# Tuning a minibinder against dihydrofolate reductase

The target was dihydrofolate reductase from Verrucomicrobiota.

Target sequence: MPRLIAIVAMSSNRVIGRDGTLPWHFPEDLKFFKRTTIGHPILMGRTTFESIGRPLPGRQNVVLSRTMEPREGITVIRDVSELAQVCPDAETVFVIGGAQVYAELLPKCGGLYLTWIEQAYEGDTFLPAFEHLFELKEVLEKTEALEFRYYEKK

Starting binder: MKMSLDELFQLLVEAFYKKYGVKLSEEDREEFREYAREVFGDGLLDEDDQGDMIMAFNFRFRHKAR

In silico complex, binder last:
Amino acid sequence: MPRLIAIVAMSSNRVIGRDGTLPWHFPEDLKFFKRTTIGHPILMGRTTFESIGRPLPGRQNVVLSRTMEPREGITVIRDVSELAQVCPDAETVFVIGGAQVYAELLPKCGGLYLTWIEQAYEGDTFLPAFEHLFELKEVLEKTEALEFRYYEKK
Amino acid sequence: MKMSLDELFQLLVEAFYKKYGVKLSEEDREEFREYAREVFGDGLLDEDDQGDMIMAFNFRFRHKAR
Repeated sequence: MPRLIAIVAMSSNRVIGRDGTLPWHFPEDLKFFKRTTIGHPILMGRTTFESIGRPLPGRQNVVLSRTMEPREGITVIRDVSELAQVCPDAETVFVIGGAQVYAELLPKCGGLYLTWIEQAYEGDTFLPAFEHLFELKEVLEKTEALEFRYYEKK
Repeated sequence: MKMSLDELFQLLVEAFYKKYGVKLSEEDREEFREYAREVFGDGLLDEDDQGDMIMAFNFRFRHKAR
């Protein structure tokens, strides 16, 4: 079973999405996402996959869905226990959202990369509570608007 | 296959219009180009960068298609 690590950007009022998109556009966050996930499988829900619009190259795209049909370029699983079979060589799988997937899988994650955005945003999608599961281990980088944090499972 | 940021951006704008009938404003196009240049630089994009740019484009503009 590969180690699950969540990666997410979150505003000061816990927003992670609005209308199936992001309410912010920080270049340094996309750079961080790419360099952290490239070369590793990424695990997401169907809604997140549809928002991305296509499989991301350089990463095995795994979609957790009970109803989605198999498609070229992605791996569809019905339950997270299938990860060992579909990602047999992976040491780490990154959980990239959405909110339902975070709610289900954060308790099973060994770590969390959190991009903290020091501003409130209007949104309709929120990160579930995680602070009872994880302890801040390191602040990896700070910019004027953002703080890149790594949390480890307690 | 590599391509420039401007080449990919033009393809995305055209595909978005064909699919949704939405013409992005000049302001939206300029803001995205600046954002993309900061993320990916001025050179040719490899396939991984192309994929990430497509994702960023969709995240930015897909709400206009609803």

All structures and changes in binding were predicted by computation, and none was confirmed by measurement.

## Helices 2 and 3 against the target

Round 1 tried E38T/A56S/R60Y. Binder E38 had touched target P27 and formed a backbone hydrogen bond to K31, while A56 grazed target L30 and R60 lay against target H25. The trio likely made a looser binder than the parent, meaning the best design so far. No reliable pose emerged to explain why, and the starting design stayed.

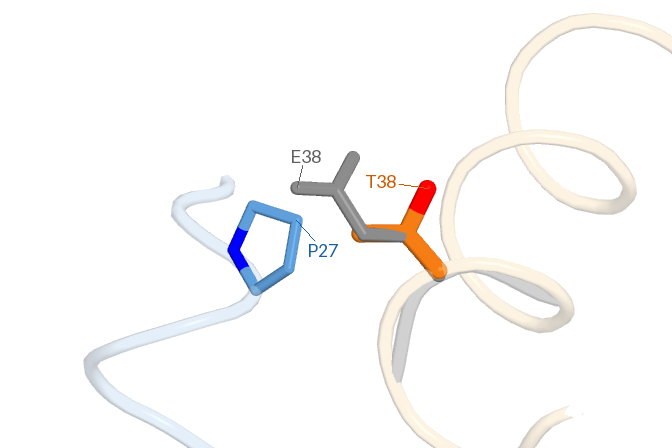
E38T near target P27, overlaid on the parent's pose, with the old side chain gray, the new one orange and the target blue. These views use one predicted model apiece and draw its polar contacts as dashes; the text goes by what most predictions agree on, which may be fewer bonds.

Round 2 made D48E in helix 3, where the aspartate had rested on target I38. With this substitution, the complex was predicted to be far more stable. Glutamate kept I38 and also reached target P57, probably thanks to its extra methylene. This variant became the parent.

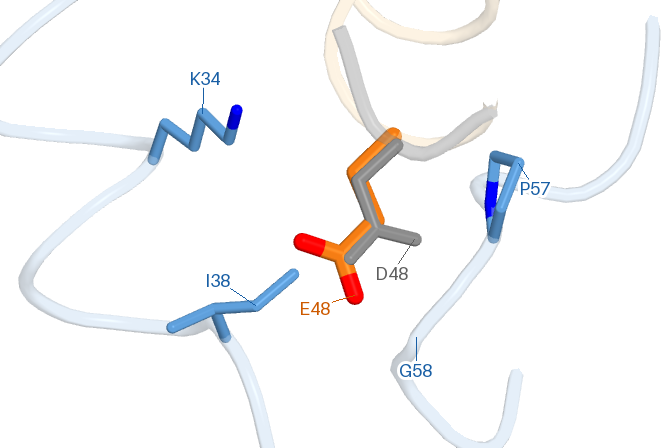
D48E beside target K34, I38, P57 and G58.

Round 3 tested D52T. The aspartate had leaned on target K34 and formed a salt bridge with target R59. Against the parent, the substitution lowered predicted affinity. Threonine touched only target L30, apparently too little to replace what was lost.

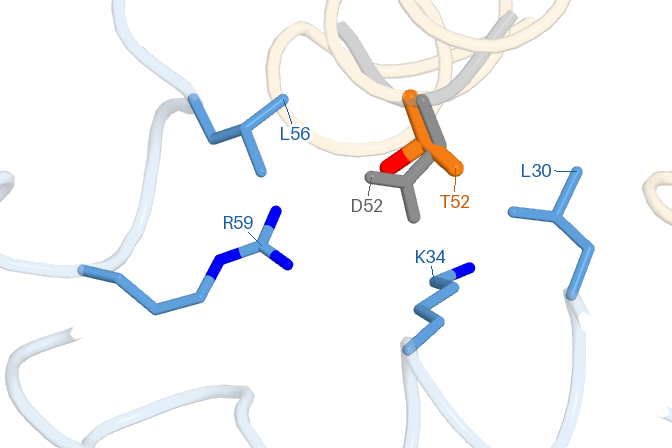
D52T among target L30, K34, L56 and R59.

Round 4 combined Y35S/D49N/F59Y. Binder Y35 had covered target H25, F26, P27 and L30, D49 had paired with target K34, and F59 had met target S51 and I52. The result was likely a far looser binder. It had no dependable pose, and the three effects could not be separated.

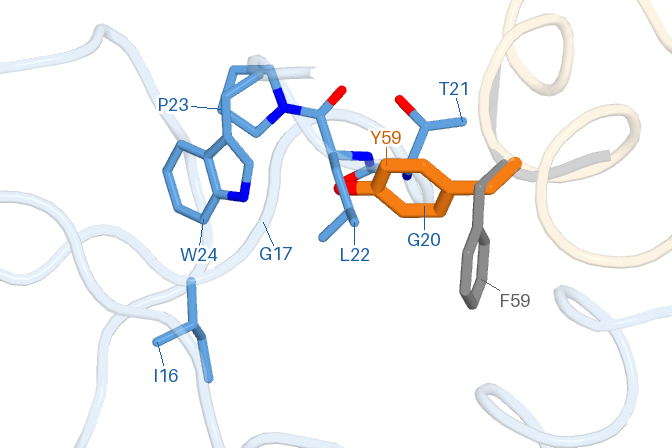
F59Y near target G20, T21 and L22, overlaid on the parent's pose.

## Helix 3 and the target loops

Round 5 made F59L alone, replacing the ring that sat against target S51 and I52. The modelled complex was far more stable. Leucine touched target L22 and S51, and its backbone hydrogen-bonded to that of L22. Binder N58 also gained packing against target I52, and H63 against target D19 and T21. The smaller side chain may have let the helix settle closer, and it was carried forward.

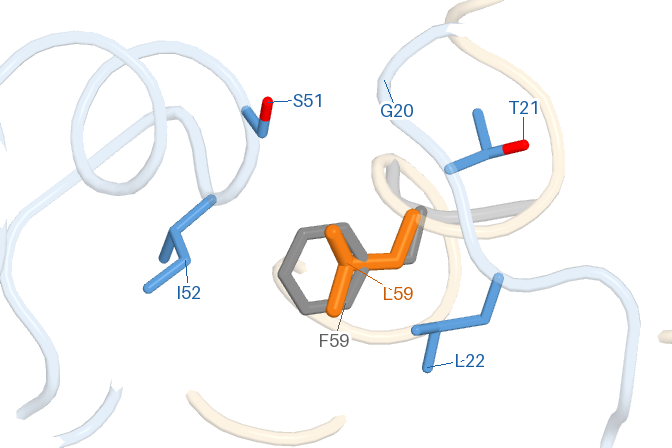
F59L with target T21, L22, S51 and I52.

Round 6 tried Q10N/E48I/L59M. Binder Q10 had no lasting target contact, E48 lay across target I38, P57 and G58, and L59 held target L22 and S51. Predicted affinity stayed near baseline, so the parent remained. Isoleucine retained I38 and P57, and methionine retained leucine's partners without the backbone hydrogen bond. Both sites seemed tolerant, though opposing effects could have cancelled.

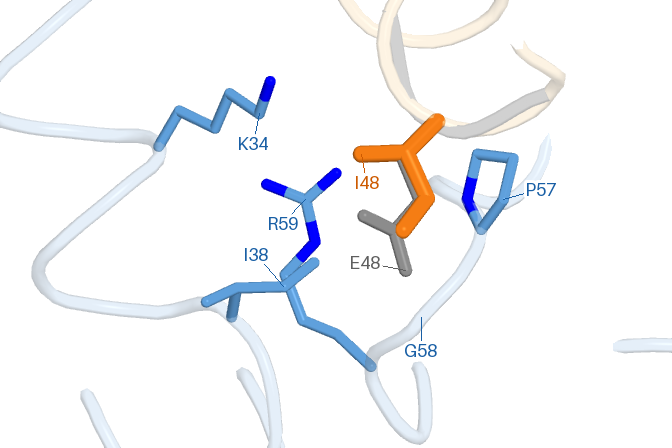
E48I beside target I38, P57 and G58.

## Around target L30, L56 and P57

Round 7 isolated Y35S, removing the helix 2 ring that spanned target H25, F26, P27 and L30. This likely made the binder far looser than the parent, and no trustworthy pose was found. Serine was presumably too small to cover that surface.

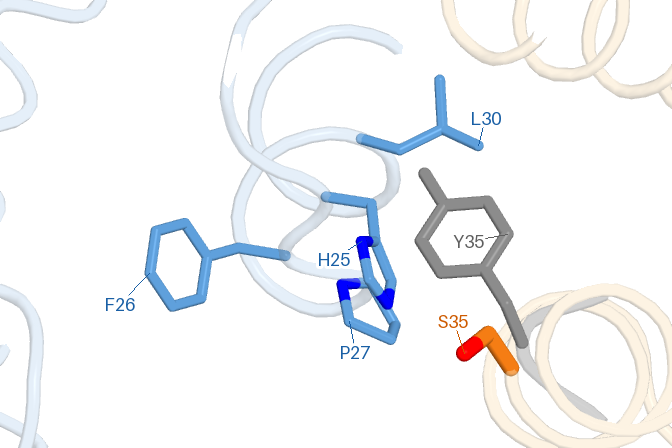
Y35S with target H25, F26, P27 and L30.

Round 8 made M55Q, where methionine had nestled among target F33, I52 and L56. The complex was expected to be far less stable, and its geometry was uncertain. Glutamine is similar in length, so the likely problem was burying a polar amide among hydrophobic residues.

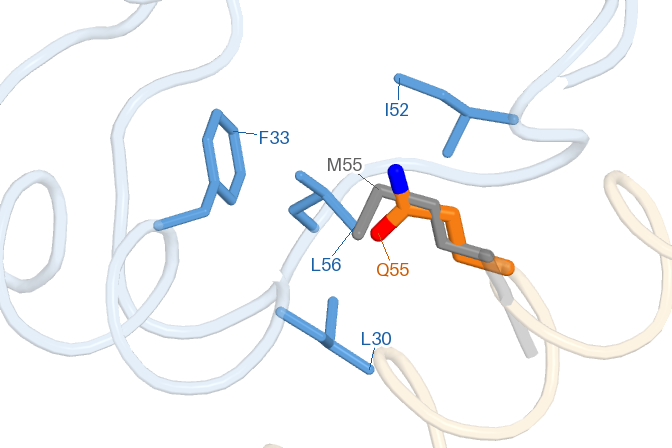
M55Q among target L30, F33, I52 and L56.

Round 9 tested G51E at a glycine that only brushed target L56 and P57. Computed affinity fell sharply from the parent's. There was no convincing pose, but a close approach here may have left no room for a long side chain.

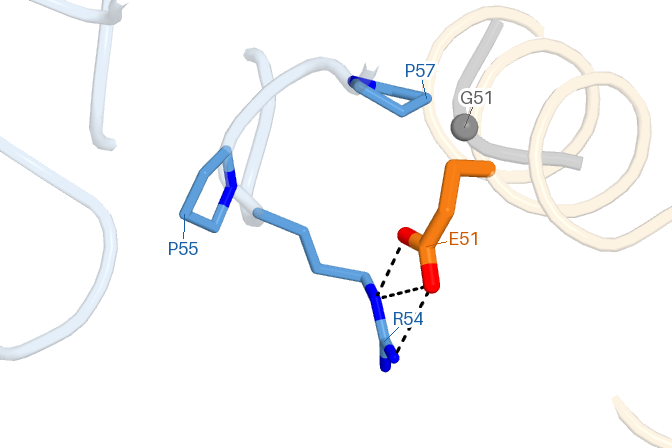
G51E near target R54, P55 and P57.

Round 10 made the reversal E48D, shortening a side chain that touched target I38, P57 and G58. This likely loosened binding. Aspartate kept I38 and hydrogen-bonded to the G58 backbone but lost P57, again suggesting that reaching the proline mattered.

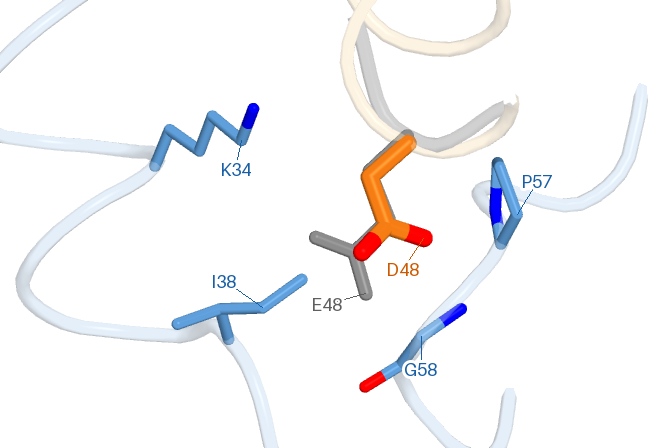
E48D with target K34, I38, P57 and G58.

## Around target I52 and R54

Round 11 paired A15E/I54V. Binder A15, in helix 1, had no persistent partner, while I54 rested on target R54. With both substitutions, the complex was predicted to be more stable. Valine preserved that contact, and E15 added a salt bridge to the same arginine. The charge pair was a plausible cause, although neither substitution was tested alone. Both entered the parent.

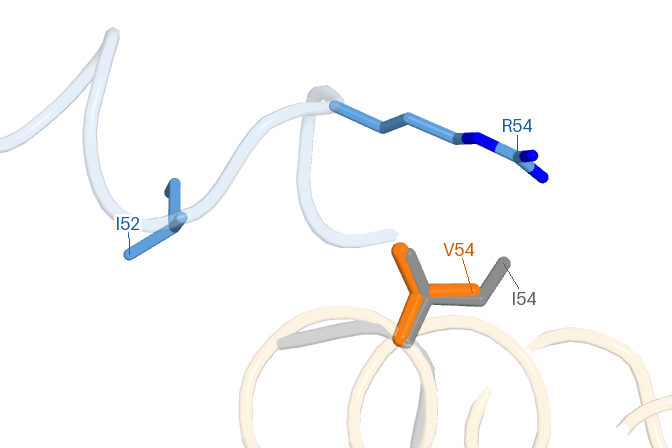
Binder I54V beside target I52 and R54.

Round 12 tried V39E/N58T. Binder V39 had contacted target P27 and L30, and N58 had touched target I52 and hydrogen-bonded to its backbone. The pair greatly lowered predicted affinity and left no reliable pose. A charge on a nonpolar patch, a lost hydrogen bond or both could have been responsible.

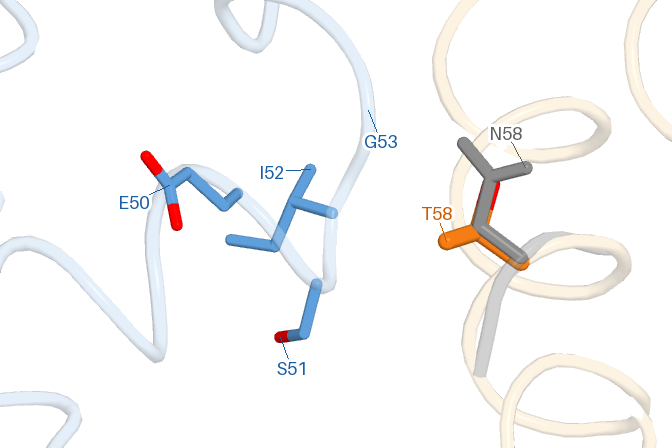
N58T near target E50, S51, I52 and G53.

Round 13 combined D49E/V54W/L59S. Binder D49 had formed a salt bridge with target K34, V54 had touched target R54, and L59 had engaged target L22 and S51. The variant was likely a much looser binder and could not be placed with confidence. Tryptophan may have crowded the interface, or serine may have left a gap.

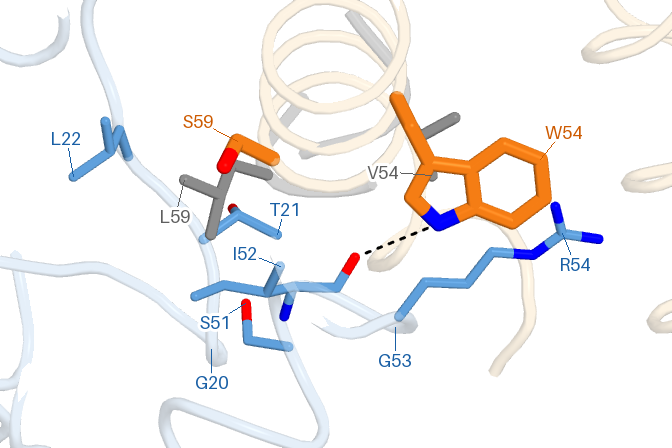
L59S and V54W with target L22, S51, I52 and R54.

## The middle of helix 3

Round 14 made A56M at an alanine in glancing contact with target L30. The modelled complex became far less stable. Methionine pressed against L30, but binder V39 and F40 lost that residue, and Y35 lost target F26. The added bulk seemed to wedge helix 2 away.

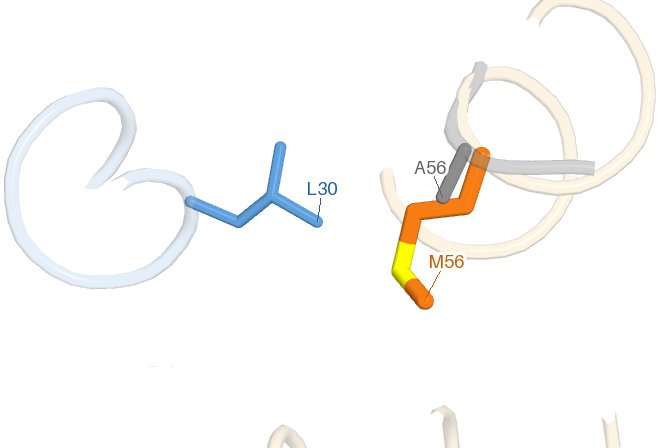
A56M beside target L30.

Round 15 tested G51Y at the glycine skimming target L56 and P57. Predicted affinity dropped far below the parent's, with no credible pose. Since tyrosine and glutamate fared alike, lack of space was a likelier explanation than charge.

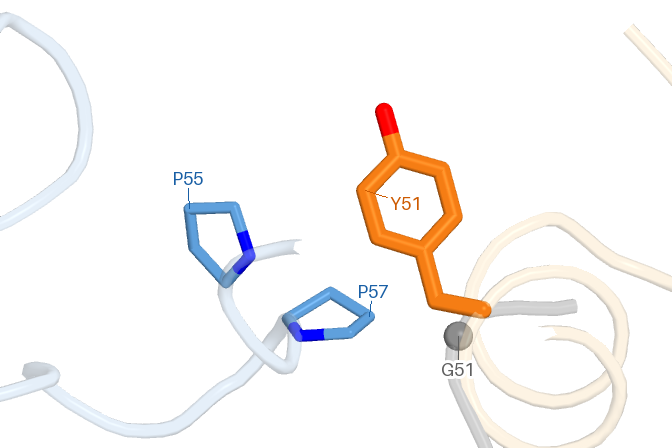
G51Y near target P55 and P57.

Round 16 tried F9L/E48I/D52L. Binder F9 had no regular contact, E48 touched target I38 and P57, and D52 met target K34 and paired with R59. Together, the substitutions likely made a tighter binder, and all were carried forward. L9 stayed off the interface, I48 covered target I38, P57 and G58, and L52 lay against target F33, K34 and L56. Binder R66 gained a salt bridge to target D19, while F40 lost target L30. Leucine's broader packing may have offset the lost R59 salt bridge as threonine's had not, but its contribution was never isolated.

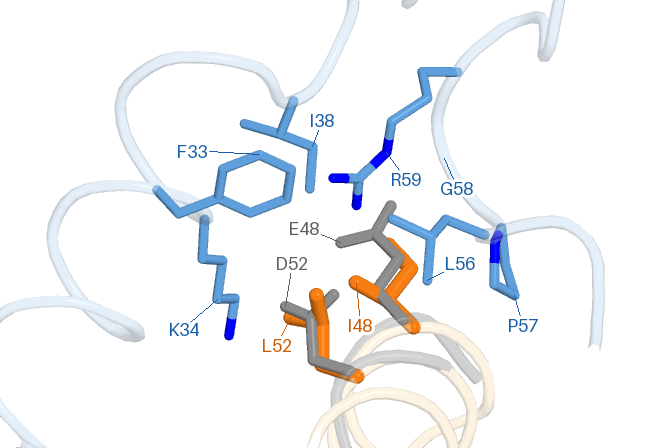
E48I and D52L with target F33, K34, I38, L56 and P57.

## Along helix 3 toward the target's D19 loop

Round 17 combined E47P/L52K/R66V. Binder E47 had grazed target P57, L52 had met target F33, K34 and L56, and R66 had paired with target D19. The complex was expected to be far less stable, and no clear pose emerged. Lysine near the target's positive K34 and R59, proline in a helix and a missing salt bridge were all possible causes.

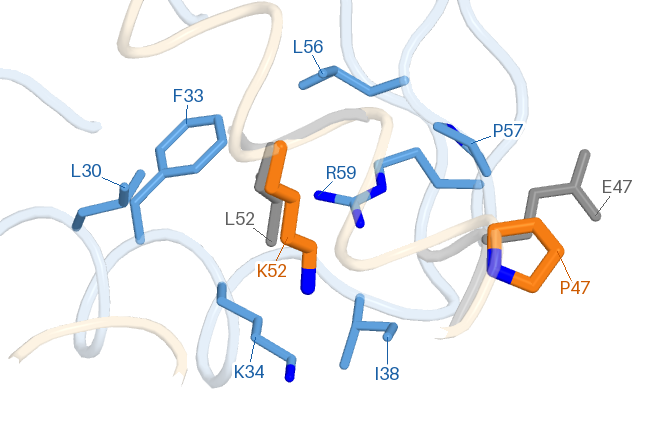
L52K and E47P near target F33, K34, P57 and R59, overlaid on the parent's pose.

Round 18 tested A56E/L59M/R60Y. Binder A56 had brushed target L30, L59 had held target L22, S51 and I52, and R60 had touched target H25. The set lowered predicted affinity. E56 contacted L30, Y60 kept H25, and M59 kept L22 and S51 while its backbone hydrogen bond moved to target T21. Binder R62 gained target G20 and T21, but Y35, M55 and H63 lost target L30, F33 and T21, respectively. Crowding at position 56 may again have contributed.

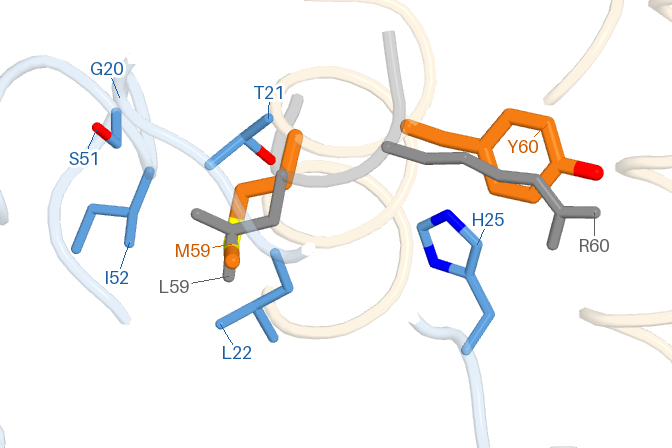
L59M and R60Y with target T21, L22, H25 and S51.

Round 19 paired K18E/R62L. Binder K18 had no stable partner, and R62 rested on target S51. The variant was likely neither tighter nor looser, so the parent stayed. E18 remained off the interface and L62 kept S51, although binder L59 lost target I52. The S51 contact apparently did not need a charge.

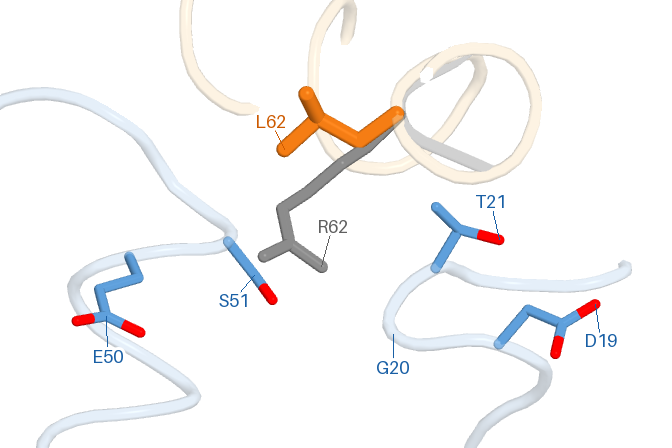
R62L near target T21, E50 and S51.

## What this target wants

The best design came from round 16. It carried F9L/A15E/D48I/D52L/I54V/F59L relative to the start and was predicted to bind far better, with a confidently modelled interface.

Final binder: MKMSLDELLQLLVEEFYKKYGVKLSEEDREEFREYAREVFGDGLLDEIDQGLMVMAFNLRFRHKAR

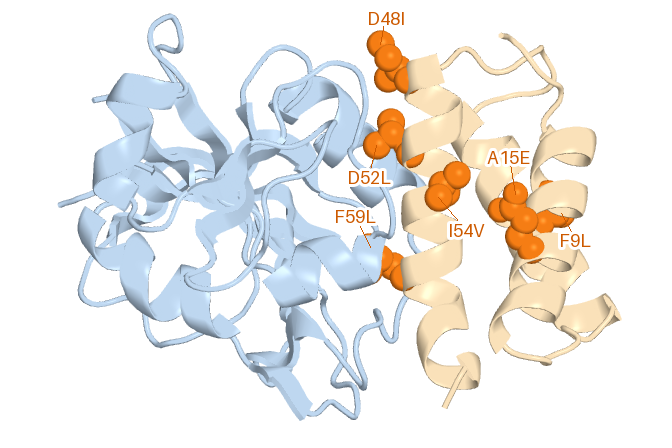
The final complex, with the target pale blue, the binder pale orange and side chains that differ from the start as orange spheres.

The predictions favored a largely hydrophobic interface. On the binder, that meant aromatic Y35 across target H25, F26, P27 and L30, nonpolar M55 among target F33, I52 and L56, and leucine over phenylalanine at 59, beside target L22. Position 48 did best when it reached target P57, with either glutamate or isoleucine.

Support for other binder positions came from combined substitutions and was less certain. It pointed to nonpolar V39 and L52, a hydrogen bond from N58 to the target backbone, and salt bridges from E15, D49 and R66 to target R54, K34 and D19, respectively.

The predictions argued against serine at 35, glutamine at 55 and giving up the salt bridge at 52 with little packing in return. They also favored keeping binder G51 and A56 small: although both made only faint contact, enlarging either one alone carried a large predicted cost.